# Editing a nanobody against an IclR-type helix-turn-helix protein

The nanobody covered a patch of its target made of one face of a helix and a neighbouring glycine-rich loop, with nonpolar side chains lying among charged ones. The target was an HTH iclR-type domain-containing protein from Asticcacaulis, possibly a single domain of it. All structures here were predicted, and every change in binding was estimated from them by computation, with nothing measured.

Target sequence: MIKDTDVQTKSVSGSQTLVRGLMIVEAVASGLVTLNDIAERAGLARSTAYRLASTLVEQGYLSVAPRDAGGGGYRLGDKFLRLSQQANGANG

Starting nanobody: EVQLVESGGGVVQPGGSLRLSCAASGFTVSDFNMYWYRQAAGIERELIASITLDGITKYVDSVKGRFTISRDNSENTMYLQMNSLRAEDTGLYYCASKVLPFDDPSGRIYLYWGQGTLVTVSS

Here is the predicted structure of the unmutated complex.
Amino acid sequence: MIKDTDVQTKSVSGSQTLVRGLMIVEAVASGLVTLNDIAERAGLARSTAYRLASTLVEQGYLSVAPRDAGGGGYRLGDKFLRLSQQANGANG
Amino acid sequence: EVQLVESGGGVVQPGGSLRLSCAASGFTVSDFNMYWYRQAAGIERELIASITLDGITKYVDSVKGRFTISRDNSENTMYLQMNSLRAEDTGLYYCASKVLPFDDPSGRIYLYWGQGTLVTVSS
Repeated sequence: MIKDTDVQTKSVSGSQTLVRGLMIVEAVASGLVTLNDIAERAGLARSTAYRLASTLVEQGYLSVAPRDAGGGGYRLGDKFLRLSQQANGANG
Repeated sequence: EVQLVESGGGVVQPGGSLRLSCAASGFTVSDFNMYWYRQAAGIERELIASITLDGITKYVDSVKGRFTISRDNSENTMYLQMNSLRAEDTGLYYCASKVLPFDDPSGRIYLYWGQGTLVTVSS
């Protein structure tokens, strides 16, 4: 009983972590800015969304700006531009 | 209002020790990842240590084994214990975090920095 649940959870958990990270990226790309909205869209607890978003920030896929002039929140990081340029830069 | 205030910097001889403090207000240190950066003259700020909300610590190779990051949730303060200090450790030390402020209901995460505390290691 518990063993079967554990096995299925582990298998799904590995794939699920990557899918959850991609869902966060897609939520930000669609215009969601706040941790609460991103967590809700991705179906995640706030702390889980924060952990995954923080990893994405560390890797350059997301960013958080300093607070001024109403700024802040999550945005796509520069890594998407760099990766896109690398793919197109194979042309030149 | 979120504030991060570093203290504990000073002048120390090589091989000496210092403990830096980062006093936080406007958020709870245990709810967010916290970071130590340092900046030598003419160089970009370098991430040197981090502690996750779950308490997992990471260090860059140049400080691993010599520096220890920790936090005291009752004092809402993060620390950096620096041992076996070297001349290359000289610089301004900043704490930072990406946090939800108590005083902002928007649910947005903001990047905050302290003003820094100077560490000088000289013989």

Each mutant was compared with the parent sequence, meaning the best design up to that point. Edits were always in the binder, and positions are counted straight along each chain, without an antibody numbering scheme.

1. The edit G to T at position 107, in CDR3, had a negative predicted effect. The glycine had formed a main-chain hydrogen bond with the backbone of target L35. The mutant could not be placed reliably, so its contacts are unknown. A branched threonine may have resisted a backbone shape that glycine adopts easily.

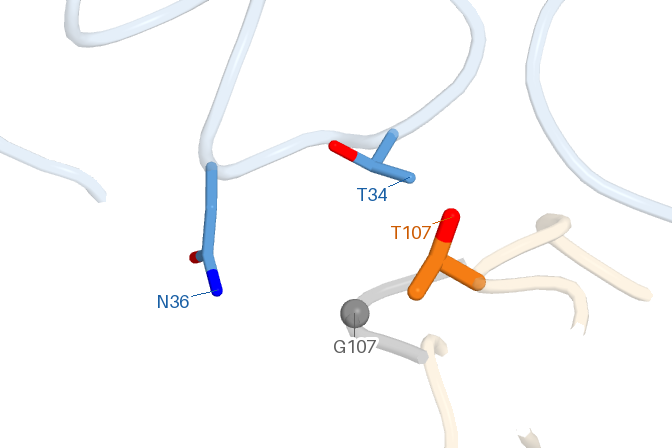
G to T at position 107, overlaid on the parent's pose, with the old residue gray, the new one orange and target T34 and N36 blue. Throughout, dashed lines are the polar contacts of just the one model drawn; the text goes by what most predictions agree on, which may be fewer bonds.

2. For G to S at position 107 with Y to E at position 110, the predicted effect was strongly negative. Binder Y110 had rested against target R67, G71 and G72. Glutamate could in principle pair with that arginine, but no dependable binding mode emerged. Losing the ring, the flexible glycine or both may have been responsible.

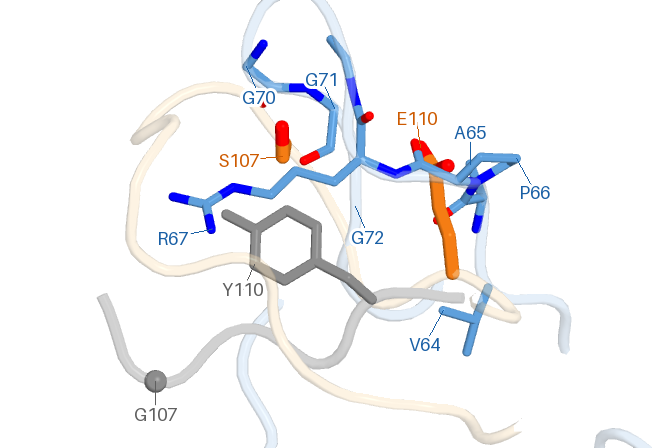
G to S at position 107 and Y to E at position 110, overlaid on the parent's pose near target R67, G71 and G72.

3. Changing R to Y at position 108 gave a large negative predicted effect. The arginine had lain along target G72 and G73, and the mutant's position on the target was uncertain. Glycines offer a surface of bare backbone, which a rigid ring may have followed less easily than a flexible chain.

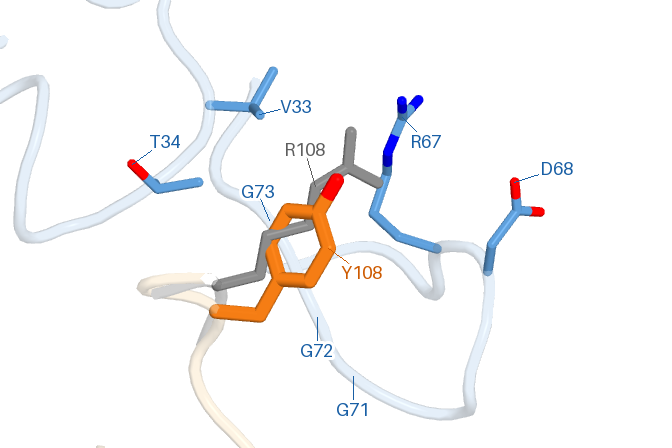
R to Y at position 108, beside target V33, G72 and G73.

4. This mutant combined Y to S at position 110 with L to R at position 111, and the predicted effect was strongly negative. Binder L111 had touched target V64 and P66 while its backbone bonded to that of A65. No trustworthy complex was obtained. Two polar replacements probably suited this largely nonpolar stretch poorly, though their separate costs are unknown.

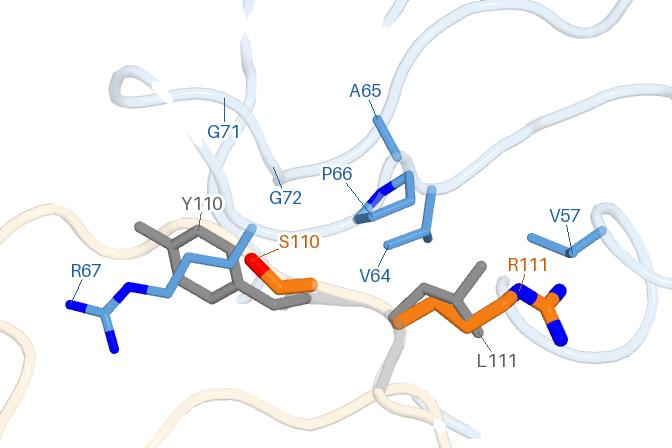
Y to S at position 110 and L to R at position 111, superimposed on the parent's pose along target V64 to R67.

5. Together, F to Y at position 32 and R to L at position 108 had a positive predicted effect. In CDR1, the new tyrosine met target Y50 as phenylalanine had. The leucine kept the contacts with target G72 and G73 and also reached V33, a natural partner for an aliphatic side chain. Nearby, binder I109 traded packing against target L35 for G73, and binder Y110 lost touch with target G71. The V33 contact may explain the gain, but neither edit was tested alone. Both entered the parent sequence.

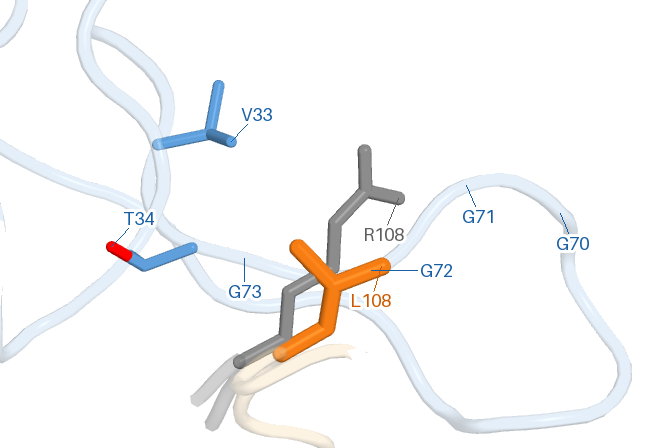
R to L at position 108, with target V33, G72 and G73.

6. The predicted effect of K to W at position 98 with Y to D at position 110 was negative. Tryptophan kept the lysine's backbone hydrogen bond to target Y50 and its contacts with V57 and V64. Aspartate gained a salt bridge to target R67 but gave up G72. Binder I109 also stopped packing against target G73, and binder L111 lost its backbone bond to target A65. The new charge pair apparently did not make up for a less well seated CDR3.

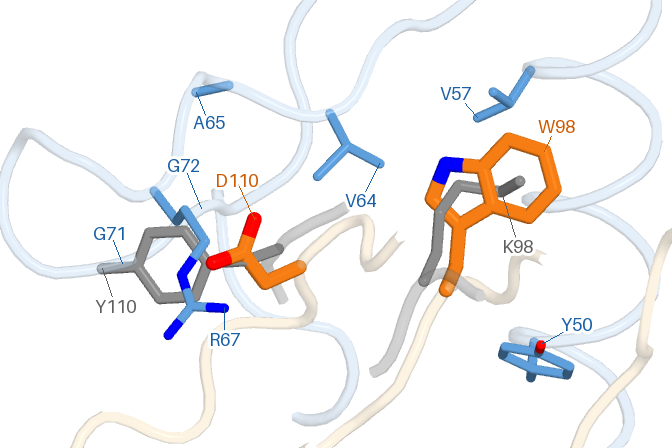
K to W at position 98 and Y to D at position 110, among target Y50, V57, V64 and R67.

7. A single edit in CDR1, Y to R at position 35, had a strongly negative predicted effect. The tyrosine had hydrogen-bonded to target E58, whereas arginine found no lasting partner despite its complementary charge. Binder L108 picked up target T34, and binder I109 shifted from target G73 back to L35. The placement of the tyrosine hydroxyl seems to have mattered more than an opposite charge.

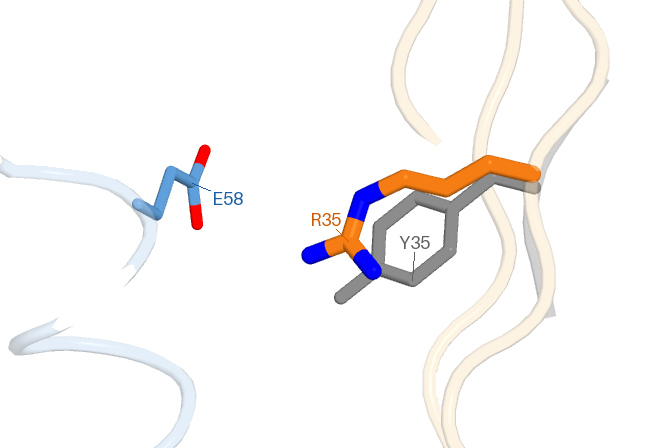
Y to R at position 35, with target E58.

8. With Y to M at position 32 and L to Y at position 111, the predicted effect was negative by a wide margin. The parent's Y32 had leaned on target Y50, and its L111 had touched target P66 and bonded to the A65 backbone. The mutant had no well-defined placement. Removing a ring at one site or crowding the other could each have contributed.

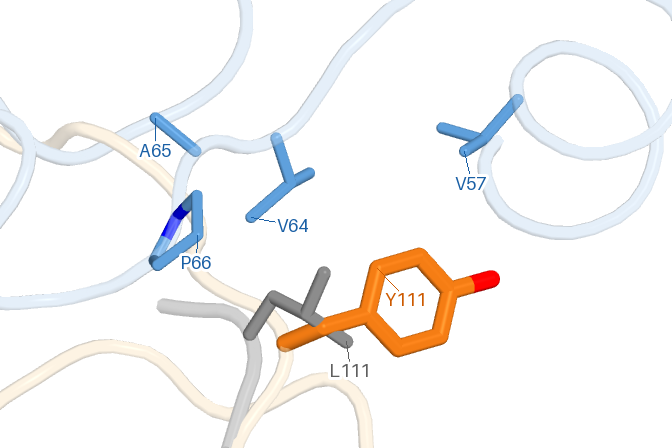
L to Y at position 111, overlaid on the parent's pose by target V64, A65 and P66.

9. Y to S at position 110 and L to R at position 111 were tried again on the current parent sequence, with a strongly negative predicted effect. The original residues had lined target A65, P66, R67 and G72, and the mutant complex was once more unreliable. The edits adopted at positions 32 and 108 had not made this pair tolerable.

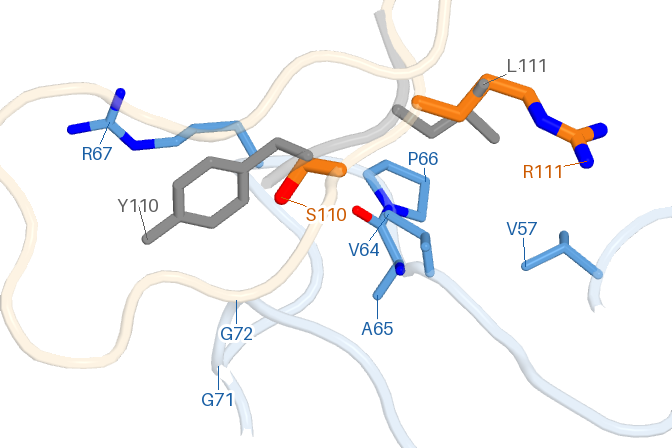
Y to S at position 110 and L to R at position 111, set on the parent's pose near target P66, R67 and G72.

10. Pairing D to Y at position 54 with L to F at position 108 produced a large negative predicted effect. Binder D54, in CDR2, had formed a salt bridge with target R51, and L108 had covered target V33, G72 and G73. The new contacts could not be established. An aromatic residue at 108 echoed mutant 3, but removing the acid could also account for the result.

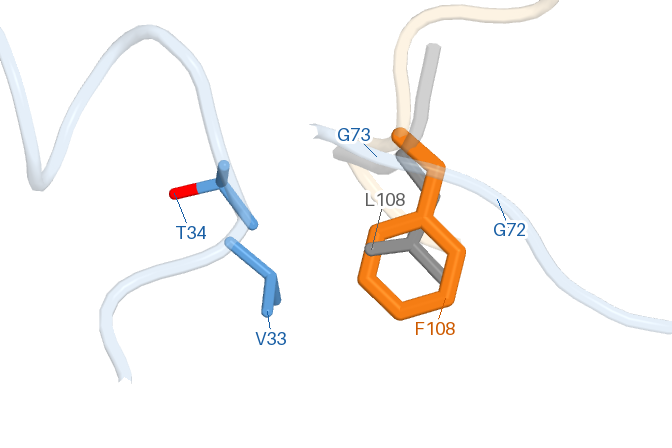
L to F at position 108, next to target V33, T34, G72 and G73.

11. For Y to W at position 110, the predicted effect was strongly negative. The tyrosine had fitted against target R67 and G72, and the mutant did not settle into a credible pose. Tryptophan is also aromatic, so its larger double ring was plausibly the wrong size or shape for this space.

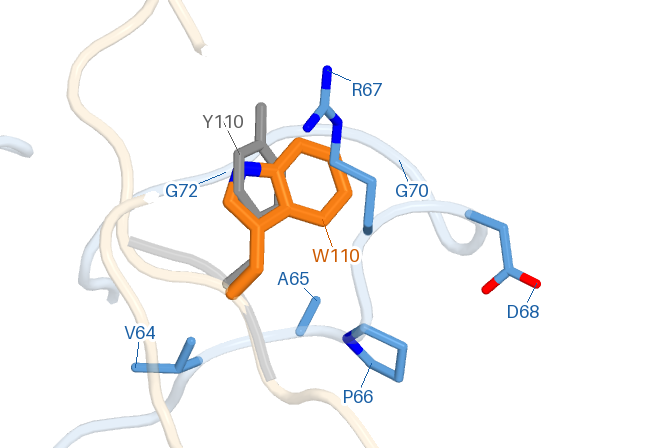
Y to W at position 110, superimposed on the parent's pose near target P66, R67 and G72.

12. Y to M at position 35 and Y to F at position 112 jointly had a large negative predicted effect. These tyrosines had hydrogen-bonded to target E58 and R67 respectively, with Y112 also lying against the arginine. Neither replacement has a hydroxyl, which suggests a cause, although the modelled complex was too uncertain to confirm it and the edits were not separated.

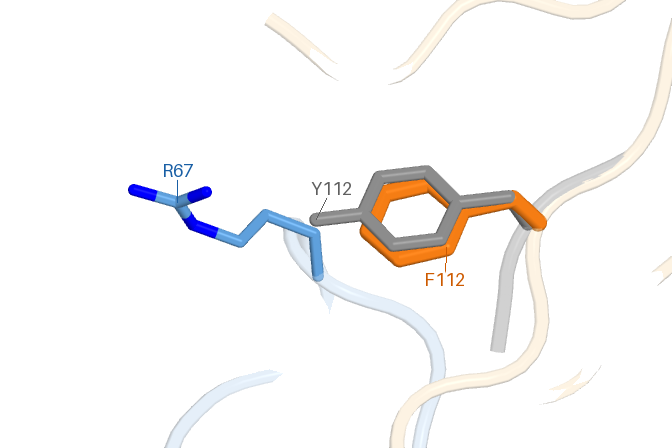
Y to F at position 112, overlaid on the parent's pose beside target R67.

13. The predicted effect of Y to F at position 110 was about neutral. Phenylalanine preserved the contacts with target R67 and G72. Read alongside mutant 11, this suggests that the site suited a single six-membered ring and had little use for the hydroxyl. The parent sequence kept its tyrosine.

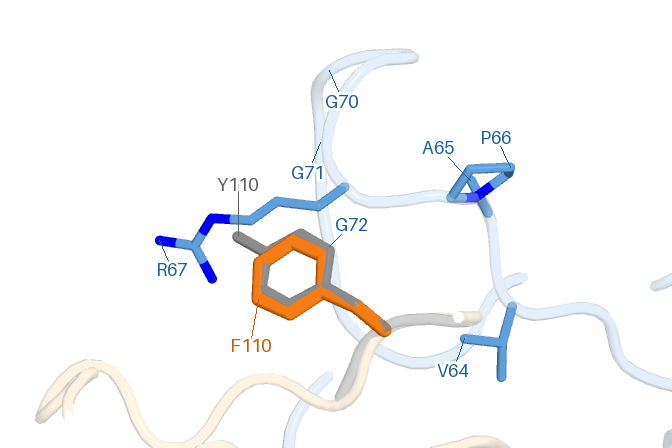
Y to F at position 110, with target R67, G71 and G72.

14. The edits Y to F at position 32 and F to E at position 102 had a positive predicted effect. The restored phenylalanine still met target Y50, and position 102, in CDR3, had no stable contact with the target before or after. Binder Y35 gained packing against target E58, but the contacts at the edited sites do not explain the improvement. Both edits were carried forward.

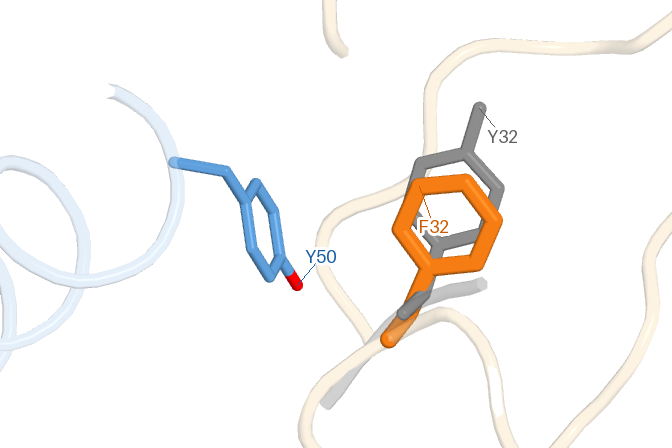
Y to F at position 32, beside target Y50.

15. Changing I to V at position 109 left predicted binding essentially unchanged. Valine retained the backbone bond to target G73 and the contacts with V64 and Y74, but no longer pressed against Y50 or G73. Binder Y112 also lost its packing against target R67. The retained interactions were perhaps the ones that mattered most. Isoleucine stayed in the parent sequence.

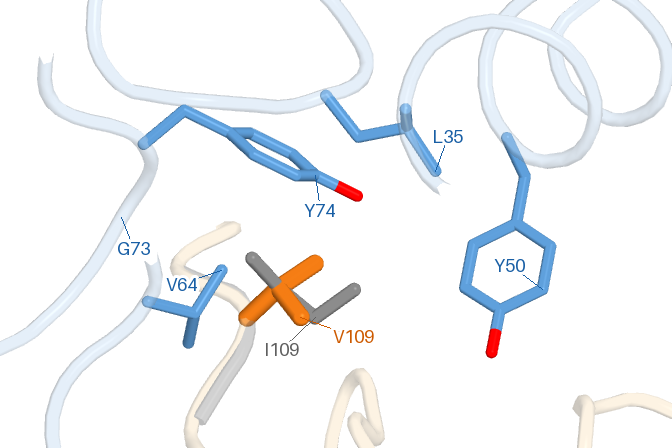
I to V at position 109, among target L35, Y50, V64, G73 and Y74.

16. When N to Q at position 33 accompanied D to S at position 54, the predicted effect was negative. Glutamine kept the backbone hydrogen bond to target Y50, added packing there and reached target E58 with another hydrogen bond. Binder K98 also gained contact with target S54. The new serine, however, lost the salt bridge to target R51, and binder L53 lost touch with the same arginine. The losses around R51 probably outweighed the gains.

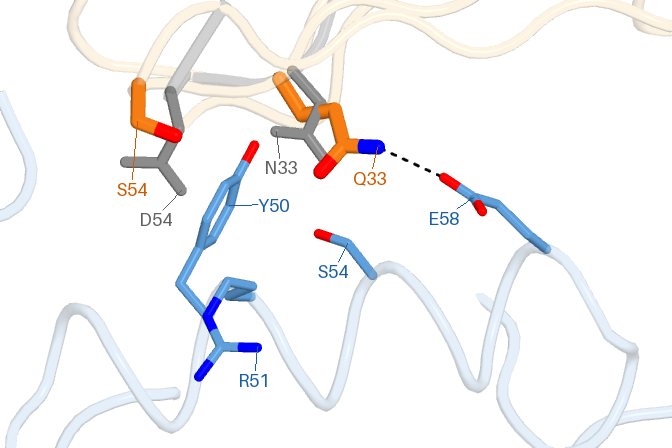
N to Q at position 33 and D to S at position 54, facing target Y50, R51, S54 and E58.

17. For K to L at position 98, the predicted effect was positive. Leucine maintained the backbone hydrogen bond to target Y50 and the contacts with V57 and V64, and added target S54. The binder's framework residue L47 also came against target E58. A compact nonpolar side chain likely suited the two valines better than a charged lysine did. This edit was kept.

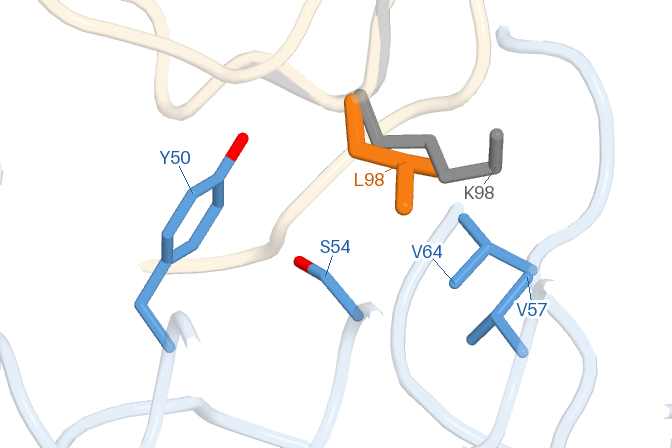
K to L at position 98, with target Y50, S54, V57 and V64.

Mutant 17 was the best design overall, with a confidently modelled interface and far better predicted binding than the start. It carried K to L at position 98, F to E at position 102 and R to L at position 108.

Final nanobody: EVQLVESGGGVVQPGGSLRLSCAASGFTVSDFNMYWYRQAAGIERELIASITLDGITKYVDSVKGRFTISRDNSENTMYLQMNSLRAEDTGLYYCASLVLPEDDPSGLIYLYWGQGTLVTVSS

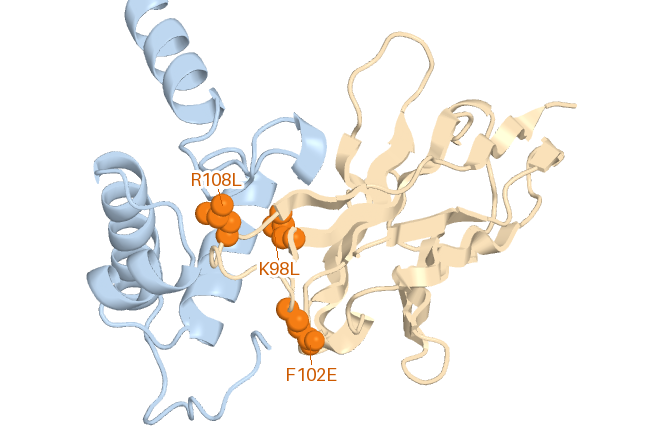
The final complex, with the target pale blue, the binder pale orange and the side chains that differ from the start as orange spheres.

Against this target, the predictions favored a CDR3 that paired backbone to backbone with the target loop, through binder positions 109 and 111, and presented nonpolar side chains of moderate size. That meant leucine at 98 against target V57 and V64, isoleucine or valine at 109, and tyrosine or phenylalanine at 110. The best design also had leucines at 108 and 111, facing target V33 and P66 respectively, and a ring at 32 against target Y50. Its polar contacts included binder Y35 with target E58, binder D54 with target R51, and binder D104 and Y112 with target R67. The contribution of binder E102 remained unclear.

The predictions disfavored threonine at binder position 107, tyrosine at 108, tryptophan at 110 and arginine at 35, each tested alone. Paired edits argued less directly against removing the acid at 54, putting small or acidic residues at 110, or enlarging 111. Overall, they favored keeping the existing backbone bonds and polar partners while adding modest nonpolar contact around them.